User: The target is a bacterial ferric uptake regulation protein: MLNENSYEEIIDELRKIVKQKGLKYTEQREIVLSILLHAKEHLTAEEIYNQIKKDYPTSNVGIATVYRALSFLEEVDLITSITFGTEGKKYESNSKSHHDHLICTQCARIIEFIDEEIEKRQEKIAKNNKFKITSHTMQLYGVCENCQK
The starting antibody Fv is: VH: DVQLQESGPSLVKPSQTLSLTCSVTGDVDIFDDWSWIRKFPGNRLEYMGFVLSGGLTVYNPSLKSRISITRDTSKNQYYLDLNSVTTEDTATYYCANDELDYWGQGTLVTVSA VL: DIVLTQSPATLSVTPGNSVSLSCRASQSVGRNLHWYQQKSHESPRLLIKYGSELESGIPSRFSGSGSGTDFTLSINSVETEDFGMYFCQQDEQLPLTFGGGTKLEIK

Computed backbone of the complex, before any changes:
């Protein structure tokens, strides 16, 4: 759960990164990050743009700005993306708890999950091979219930 | 200080693939996204598409079936491939950064039998 | 596609006089409209971004105004180096589009 203190810490990190790289700070990058920090789902660039037009109707954020902001935020590891199909991406903030994904190859629906037994099996495999896991992601591609009909 | 230079053939035959390279030197920001634009005879400009630093491409739908923009980040090179060209693809081709404030010099490509 | 209509197509002016160039969008682009100059045998040069923000290194005789659908580029006291083509460009929606241009020429 994102609280106000965690939100402000993430925004302050963005400001610090921009200054360290010698870039001009823009409110536009904050707006894009804010949309993703409050999103309940993974969003495409167009969905982010549409949400900005609802939540920030007086802003100067056009679609090209959304793409540029996403590129920057992903490069500095404040957001991540999931690729679907050959060219599509959906984005989320890195502040969410770890989870794995079921991805529908027909409609791009993403179902987030964590299964404790799978996590335990991954740790056991690593231990048996004297391997220290530092991160993992699991993405399972298939066809959702609605697309099976 | 950023410098962009287009290179490639100046003459391409109809039905062939037009392939151009954009080489970027100087104070290149690794977070910059790069664009291709062309200018037709008669001074009409067309935005062709861009490639983001993470590899995602966005193309003008009028070119979607024919265009490919790719990158080699280790060489700071960006590539344009335009398939199945016709004489209507005769234009000066420019590469530019994402904000379109740094442009290459442009390279005229003529499509002729 | 958002169509940008520039007028006039050609504008003849005596150096020292002031001019205004129009760009009209087929639907609102907010302030996501930018102005470029292109002289003969040169690449386009950004003049104004976001409707009114003067790009660094651009002379103060250039200014921009407008929002939504109607935008104006103004040049106070035109100099001989200002002759050439002027284009507006929008990045509010895909595909990104340019206007047809206004040719500024000596009277």
């Amino acid at each position: 759960m994102l609280n106000e203190n965690s939100y402000e810490e993430i925004i302050d990190e963005l400001r610090k990164i921009v200054k360290q790289k010698g870039l001009k700070y823009t409110e536009q990058r904050e707006i894009v990050l804010s949309i993703l920090l409050h999103a309940k789902e993974h969003l495409t660039a167009e969905e982010i743009y549409n949400q900005i037009k609802k939540d920030y109707p007086t802003s100067n954020v056009g679609i090209a700005t959304v793409y540029r902001a996403l590129s920057f935020l992903e490069e500095v590891d404040l957001i991540t993306s999931i690729t679907f199909g050959t060219e599509g991406k959906k984005y989320e903030s890195n502040s969410k708890s770890h989870h794995d994904h079921l991805i529908c190859t027909q409609c791009a629906r993403i179902i987030e999950f964590i299964d404790e037994e799978i996590e335990k099996r991954q740790e056991k495999i690593a231990k048996n091979n004297k391997f220290k896991i530092t991160s993992h992601t699991m993405q399972l591609y298939g066809v959702c219930e609605n697309c099976q009909k | 200080d950023v410098q962009l230079q287009e290179s490639g053939p100046s003459l391409v035959k109809p039905s062939q693939t037009l392939s151009l390279t954009c080489s970027v030197t100087g104070d290149v920001d690794i977070f910059d996204d790069w664009s291709w634009i062309r200018k037709f005879p008669g001074n009409r400009l067309e935005y062709m598409g861009f490639v983001l630093s993470g590899g995602l491409t966005v193309y003008n739908p009028s070119l979607k079936s024919r265009i490919s923009i790719t990158r080699d980040t280790s060489k700071n090179q960006y590539y344009l491939d335009l398939n199945s060209v016709t004489t209507e693809d005769t234009a000066t081709y420019y590469c530019a950064n994402d904000e379109l404030d740094y442009w290459g010099q442009g390279t005229l490509v003529t499509v002729s039998a | 596609d958002i169509v940008l209509t520039q007028s006039p197509a050609t504008l003849s002016v005596t150096p020292g006089n002031s001019v205004s160039l129009s760009c009209r969008a087929s639907q609102s682009v907010g302030r996501n409209l930018h102005w470029y100059q292109q002289k003969s045998h040169e690449s386009p040069r950004l003049l104004i971004k976001y409707g009114s923000e003067l790009e660094s290194g651009i002379p103060s005789r250039f200014s921009g105004s407008g929002s939504g659908t109607d935008f104006t580029l103004s040049i106070n006291s035109v100099e001989t180096e200002d002759f050439g083509m002027y284009f507006c460009q929008q990045d509010e929606q895909l595909p990104l589009t340019f206007g047809g241009g206004t040719k500024l020429e000596i009277k």

Advisor: All structures and binding effects here come from computational prediction, not laboratory measurement.

User: The first trial is VH F31Y/L52Y/L56Y, numbering sequentially along each chain. VH F31 rests against target K21, F72, E75 and V76, VH L52 against target Y67 and S71, and VH L56 against target K89. Which way does predicted affinity shift?

Advisor: Sharply downward, with no reliable binding pose. The larger, more polar tyrosines may crowd the interface, but none can be blamed individually. The starting design remains the current lead.

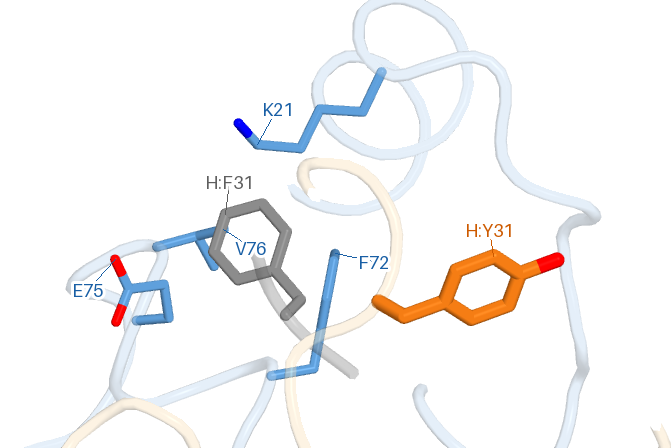
VH F31Y overlaid on the starting pose near target K21, F72, E75 and V76, with the old side chain gray, the new one orange and target residues blue. Here and below, any dashes link polar atoms that lie close in one sampled model; the text goes by what most predictions agree on, which may be fewer bonds.

User: Does VH L52H alone, replacing the leucine against target Y67 and S71, compromise predicted binding?

Advisor: Yes, severely, and the model cannot place the binder with confidence. This patch of target helix probably prefers a nonpolar aliphatic side chain to a polar ring, which would also fit the tyrosine result.

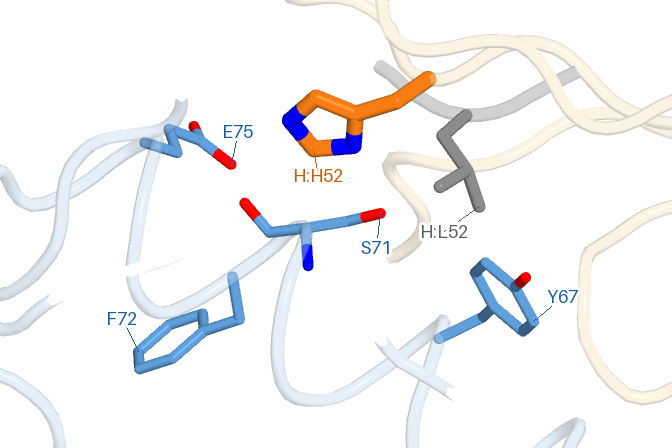
VH L52H with target Y67, S71, F72 and E75.

User: VH E99 lies against target R68, and VL N32 hydrogen-bonds to the backbone of target N60. What is the expected impact of VH E99D with VL N32D?

Advisor: Predicted binding strength falls steeply, leaving no dependable pose. The shorter VH aspartate may reach target R68 poorly, or the VL aspartate may suffer from losing the amide's hydrogen-bond donor.

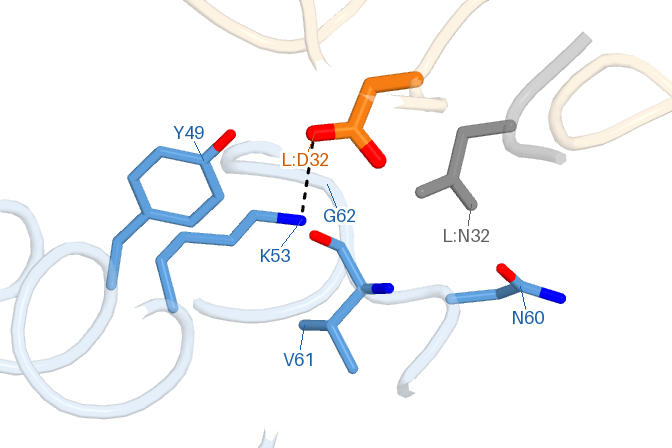
VL N32D with target Y49, K53, N60, V61 and G62.

User: Next is VH F31Y/V58I with VL E92D. VH F31 touches target K21, F72, E75 and V76, and VH V58 touches target Y67. VL E92 hydrogen-bonds to target Y49 and the I63 backbone, and forms a salt bridge with target K53. Is modelled binding lower or higher?

Advisor: Neither; it is essentially the same. VH Y31 gains a hydrogen bond to target K21 but leaves F72 and V76. VH I58 still meets target Y67, and VL D92 keeps the polar contacts. Small gains and losses may cancel, and the current lead is unchanged.

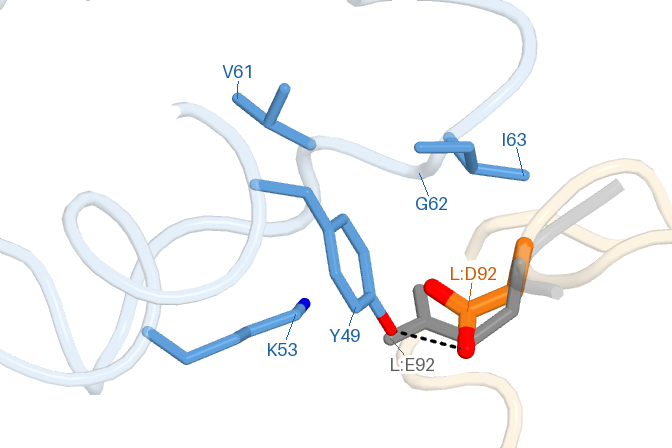
VL E92D with target Y49, K53, V61, G62 and I63.

User: VL D91 makes a backbone hydrogen bond with target A64 and a salt bridge with target R68. Were the binder to carry VL D91S, how would it fare?

Advisor: Likely far worse than the current lead, with no trustworthy pose. Serine can offer the same backbone bond but no charge, so the carboxylate probably matters here.

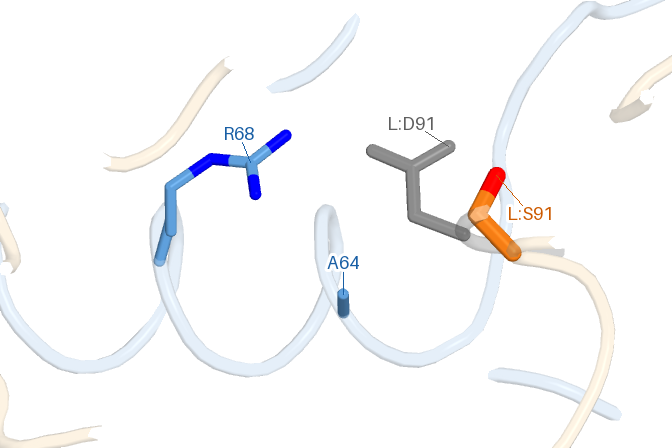
VL D91S with target A64 and R68.

User: VH F50 sits against target Y67. In which direction does VH F50L move predicted affinity?

Advisor: Steeply downward, and the binder's placement becomes uncertain. Leucine is still hydrophobic, so the target tyrosine seems to need the broader surface of an aromatic partner.

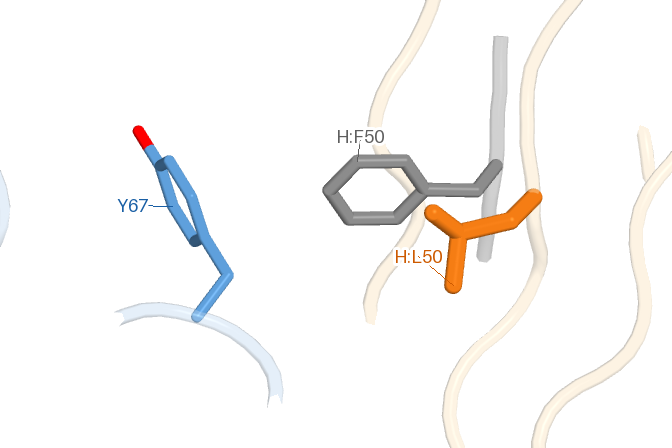
VH F50L with target Y67.

User: VH S53 hydrogen-bonds to target S71 through side chain and backbone, while VH G54 only grazes target S71 and K89. Does VH S53Q/G54Y compromise modelled binding?

Advisor: Yes, greatly; no convincing complex emerges. Both substitutions add bulk where CDR-H2 approaches the target helix closely, so crowding is plausible, as is losing glycine's backbone freedom.

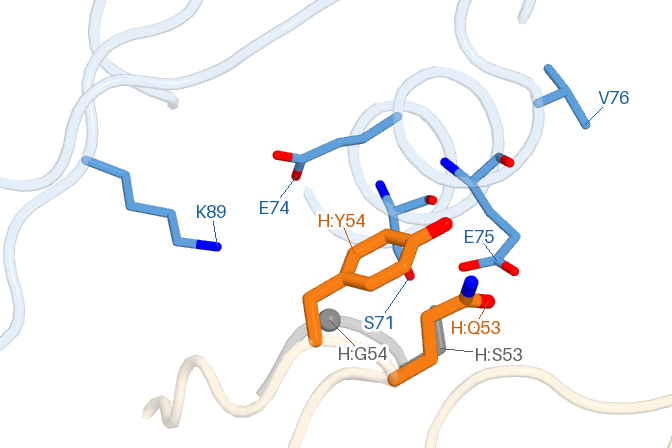
VH S53Q/G54Y overlaid on the starting pose near target S71, E74, E75, V76 and K89.

User: Now take VH I30P/D98G with VL N32Y. VH I30 brushes target E75, VH D98 contacts target R68 and bonds to it through the backbone, and VL N32 bonds to the target N60 backbone. What happens to predicted binding strength?

Advisor: It increases, and this becomes the current lead. The pose shifts. VL Y32 lies against target Y49, V61 and G62 and hydrogen-bonds to the S59 and V61 backbones. VH G98 keeps the backbone bond to target R68, while VH P30 makes no lasting contact.

VH D32 and D33 gain salt bridges to target R68, and VH S53 a hydrogen bond to target E75. The VH F31 contact with target V76, the VH D33 bond to target S71 and VL R31's packing against target N60 are lost. The tyrosine may fill spare space while glycine makes room around the arginine, but their contributions cannot be separated.

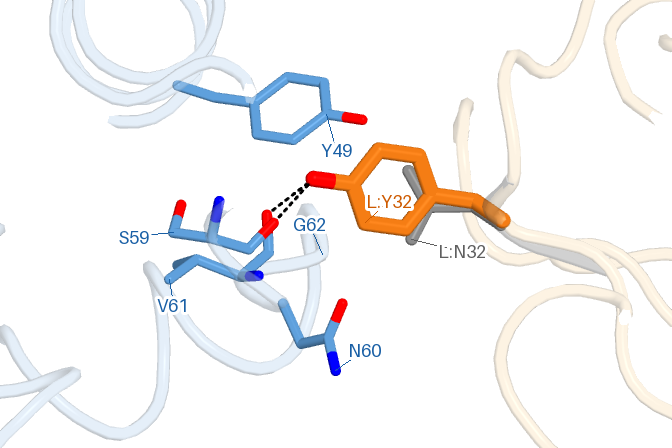
VL N32Y with target Y49, S59, N60, V61 and G62, the earlier binder overlaid on this variant's pose.

User: VH F31 now touches target K21, L23, F72 and E75, VH G98 has its backbone bond to target R68, and VL E53 hydrogen-bonds to target N60. Is predicted binding lower or higher after VH F31Y/G98N with VL E53T?

Advisor: Lower. VH Y31 keeps its neighbors and adds a hydrogen bond to target K21, and VL E92 gains a backbone bond to target Y49. However, VH N98 touches target R68 without the backbone bond, and VL T53 loses steady contact. Either loss could outweigh the gains.

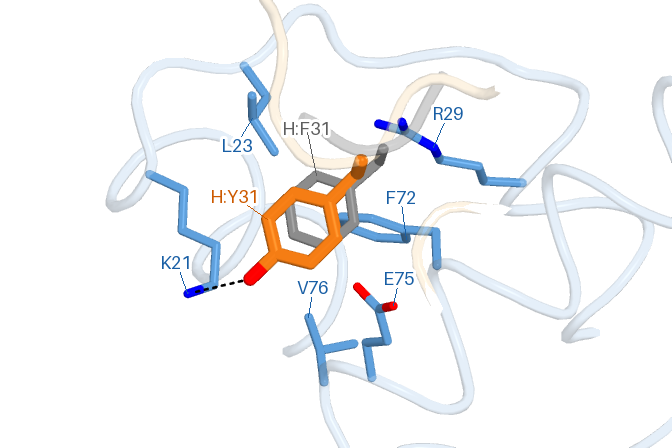
VH F31Y with target K21, L23, R29, F72, E75 and V76.

User: VL R31 lies against target T58 and hydrogen-bonds to N60 and the P57, T58 and S59 backbones. How would VL R31H fare together with the same VH F31Y/G98N?

Advisor: Likely worse than the current lead. The VH contacts change as before, and VL E92 again gains its backbone bond. VL H31 retains only the bonds to target S59 and N60. The shared VH pair is suspect, particularly N98 with its missing bond to target R68, though neither substitution is isolated.

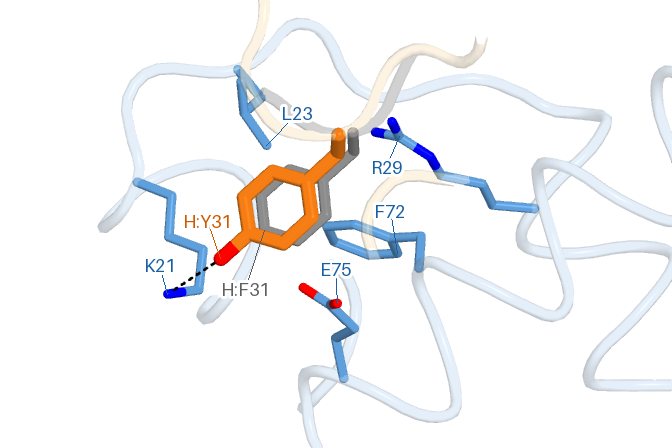
VH F31Y with target K21, L23, R29, F72 and E75.

User: VL R31 binds along target P57 to N60, and VL D91 now makes a backbone hydrogen bond with target I63. Which way does VL R31K/D91S shift affinity?

Advisor: Downward, in the prediction. VL K31 keeps its bonds to target T58, S59 and N60 but loses P57. VL S91 merely skims target Y49, G62 and I63, although VL E92 gains a backbone bond to target Y49. Since VL D91S hurts on its own in the earlier pose, it is the likelier cause.

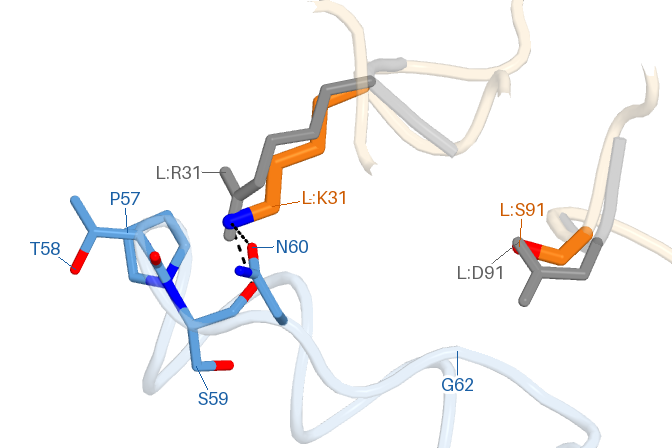
VL R31K/D91S with target P57, T58, S59, N60 and G62.

User: VH F31 meets target K21, L23, F72 and E75, VH G54 bonds through its backbone to target S71, and VL R31 holds the target P57 to N60 loop. Does VH F31L/G54S with VL R31K compromise predicted binding?

Advisor: Yes, heavily, with no settled pose. Leucine may cover the patch around target F72 less well, or VH position 54 may have no room for a side chain. The lysine could also contribute.

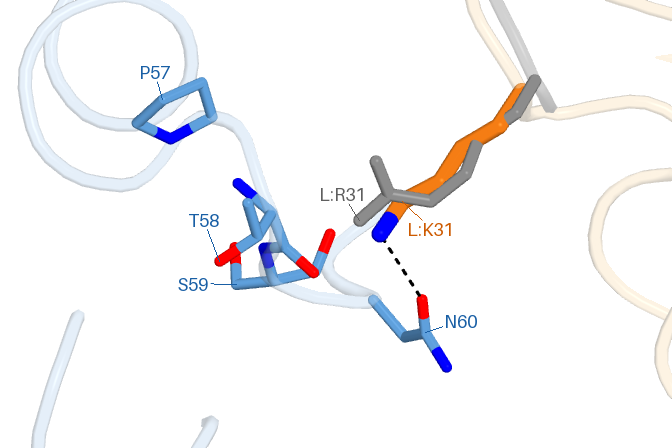
VL R31K with target P57, T58, S59 and N60.

User: VH E99 forms a salt bridge with target R68, and VL Y32 nestles against target Y49, V61 and G62 while bonding to the S59 and V61 backbones. What is the expected impact of VH E99L with VL Y32H?

Advisor: Computed binding strength drops sharply, and no pose is reliable. Leucine cannot form the salt bridge, and histidine lacks tyrosine's reach. Either might account for the drop.

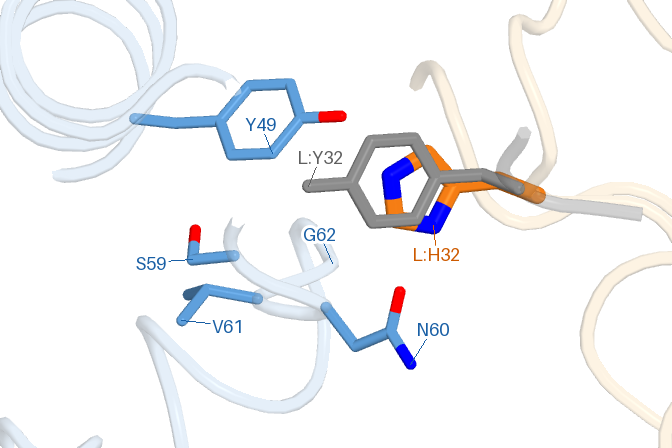
VL Y32H with target Y49, S59, N60, V61 and G62.

User: VL E92 touches and hydrogen-bonds to target Y49 and pairs with target K53. Is modelled binding lower or higher after VL E92D alone?

Advisor: Higher, making this the current lead. VL D92 keeps the same contacts, while VL R31 loses its bond to the target P57 backbone, so the contacts do not explain the gain. A shorter acid may give up less flexibility on binding, although the earlier trial combining it with other substitutions shows no net benefit.

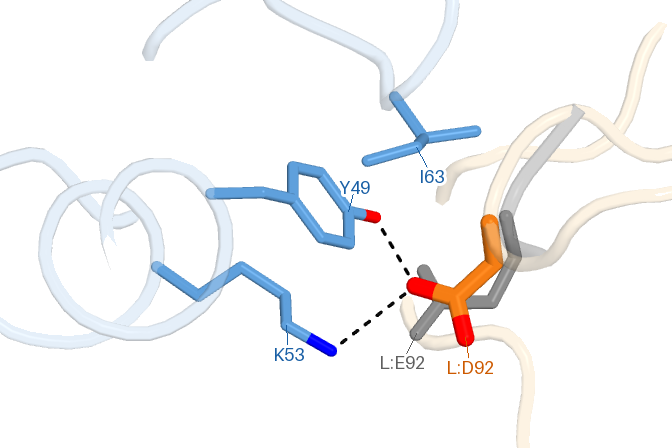
VL E92D with target Y49, K53 and I63.

User: VH L56 has only marginal contact with target Y91. VL R31 touches target T58 and bonds to N60 and the T58 and S59 backbones. How would VH L56Q with VL R31H fare?

Advisor: Likely better, and it becomes the current lead. VH Q56 lies against target K89, where a polar side chain may be more comfortable. VL H31 still touches target T58 and bonds to S59 and N60, while VH L52 loses a contact with target R68. Neither substitution earns sole credit, but histidine's presence here supports suspecting VH F31Y/G98N in the earlier combination.

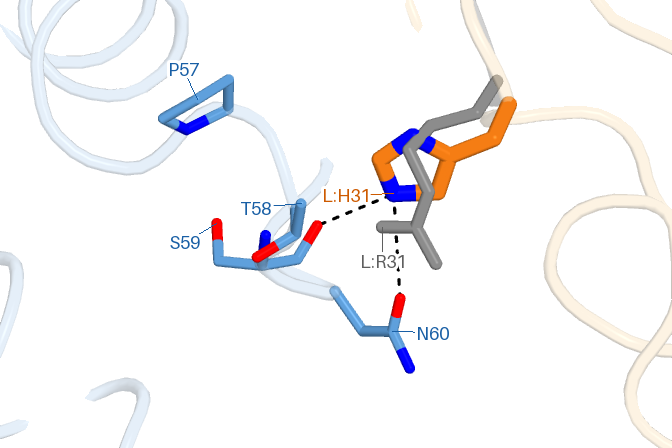
VL R31H with target P57, T58, S59 and N60.

User: Which design is best overall?

Advisor: The one carrying VH I30P/L56Q/D98G and VL R31H/N32Y/E92D, predicted to bind far better than the start, with a confidently modelled interface: VH: DVQLQESGPSLVKPSQTLSLTCSVTGDVDPFDDWSWIRKFPGNRLEYMGFVLSGGQTVYNPSLKSRISITRDTSKNQYYLDLNSVTTEDTATYYCANGELDYWGQGTLVTVSA VL: DIVLTQSPATLSVTPGNSVSLSCRASQSVGHYLHWYQQKSHESPRLLIKYGSELESGIPSRFSGSGSGTDFTLSINSVETEDFGMYFCQQDDQLPLTFGGGTKLEIK

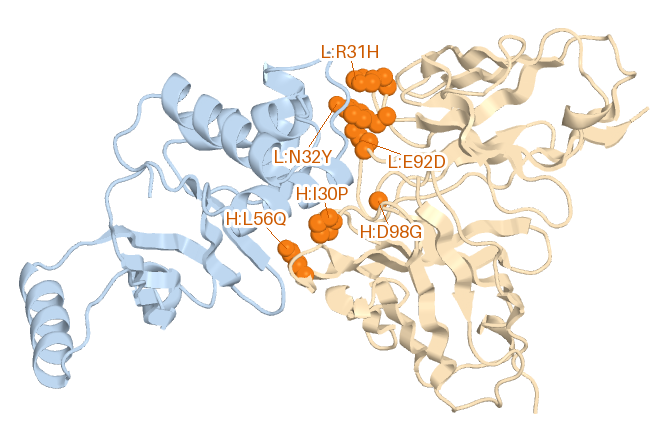
The final complex, with the target pale blue, the binder pale orange and side chains that differ from the start as orange spheres.

User: What does this target want from a binder?

Advisor: The predictions favor acids around target R68, supplied by VH D32, D33 and E99, with a backbone bond from VH G98. Target Y67 suits nonpolar partners, especially aromatic VH F50 and aliphatic VH L52, supported by VH V58 and VL L94. VH F31 covers the patch around target F72, and small VH S53 and G54 bond to target S71 and E75.

The target's S59 to G62 loop favors tyrosine at VL 32, with hydrogen bonds from VL H31 and E53. Aspartate is preferred at VL 91, beside target I63, and at VL 92, facing target Y49 and K53.

The clearest substitutions to avoid are VH F50L, VH L52H and VL D91S. On evidence from combinations only, the predictions also discourage enlarging VH 53 or 54, replacing VH E99 or VL Y32, and introducing VH F31Y/G98N.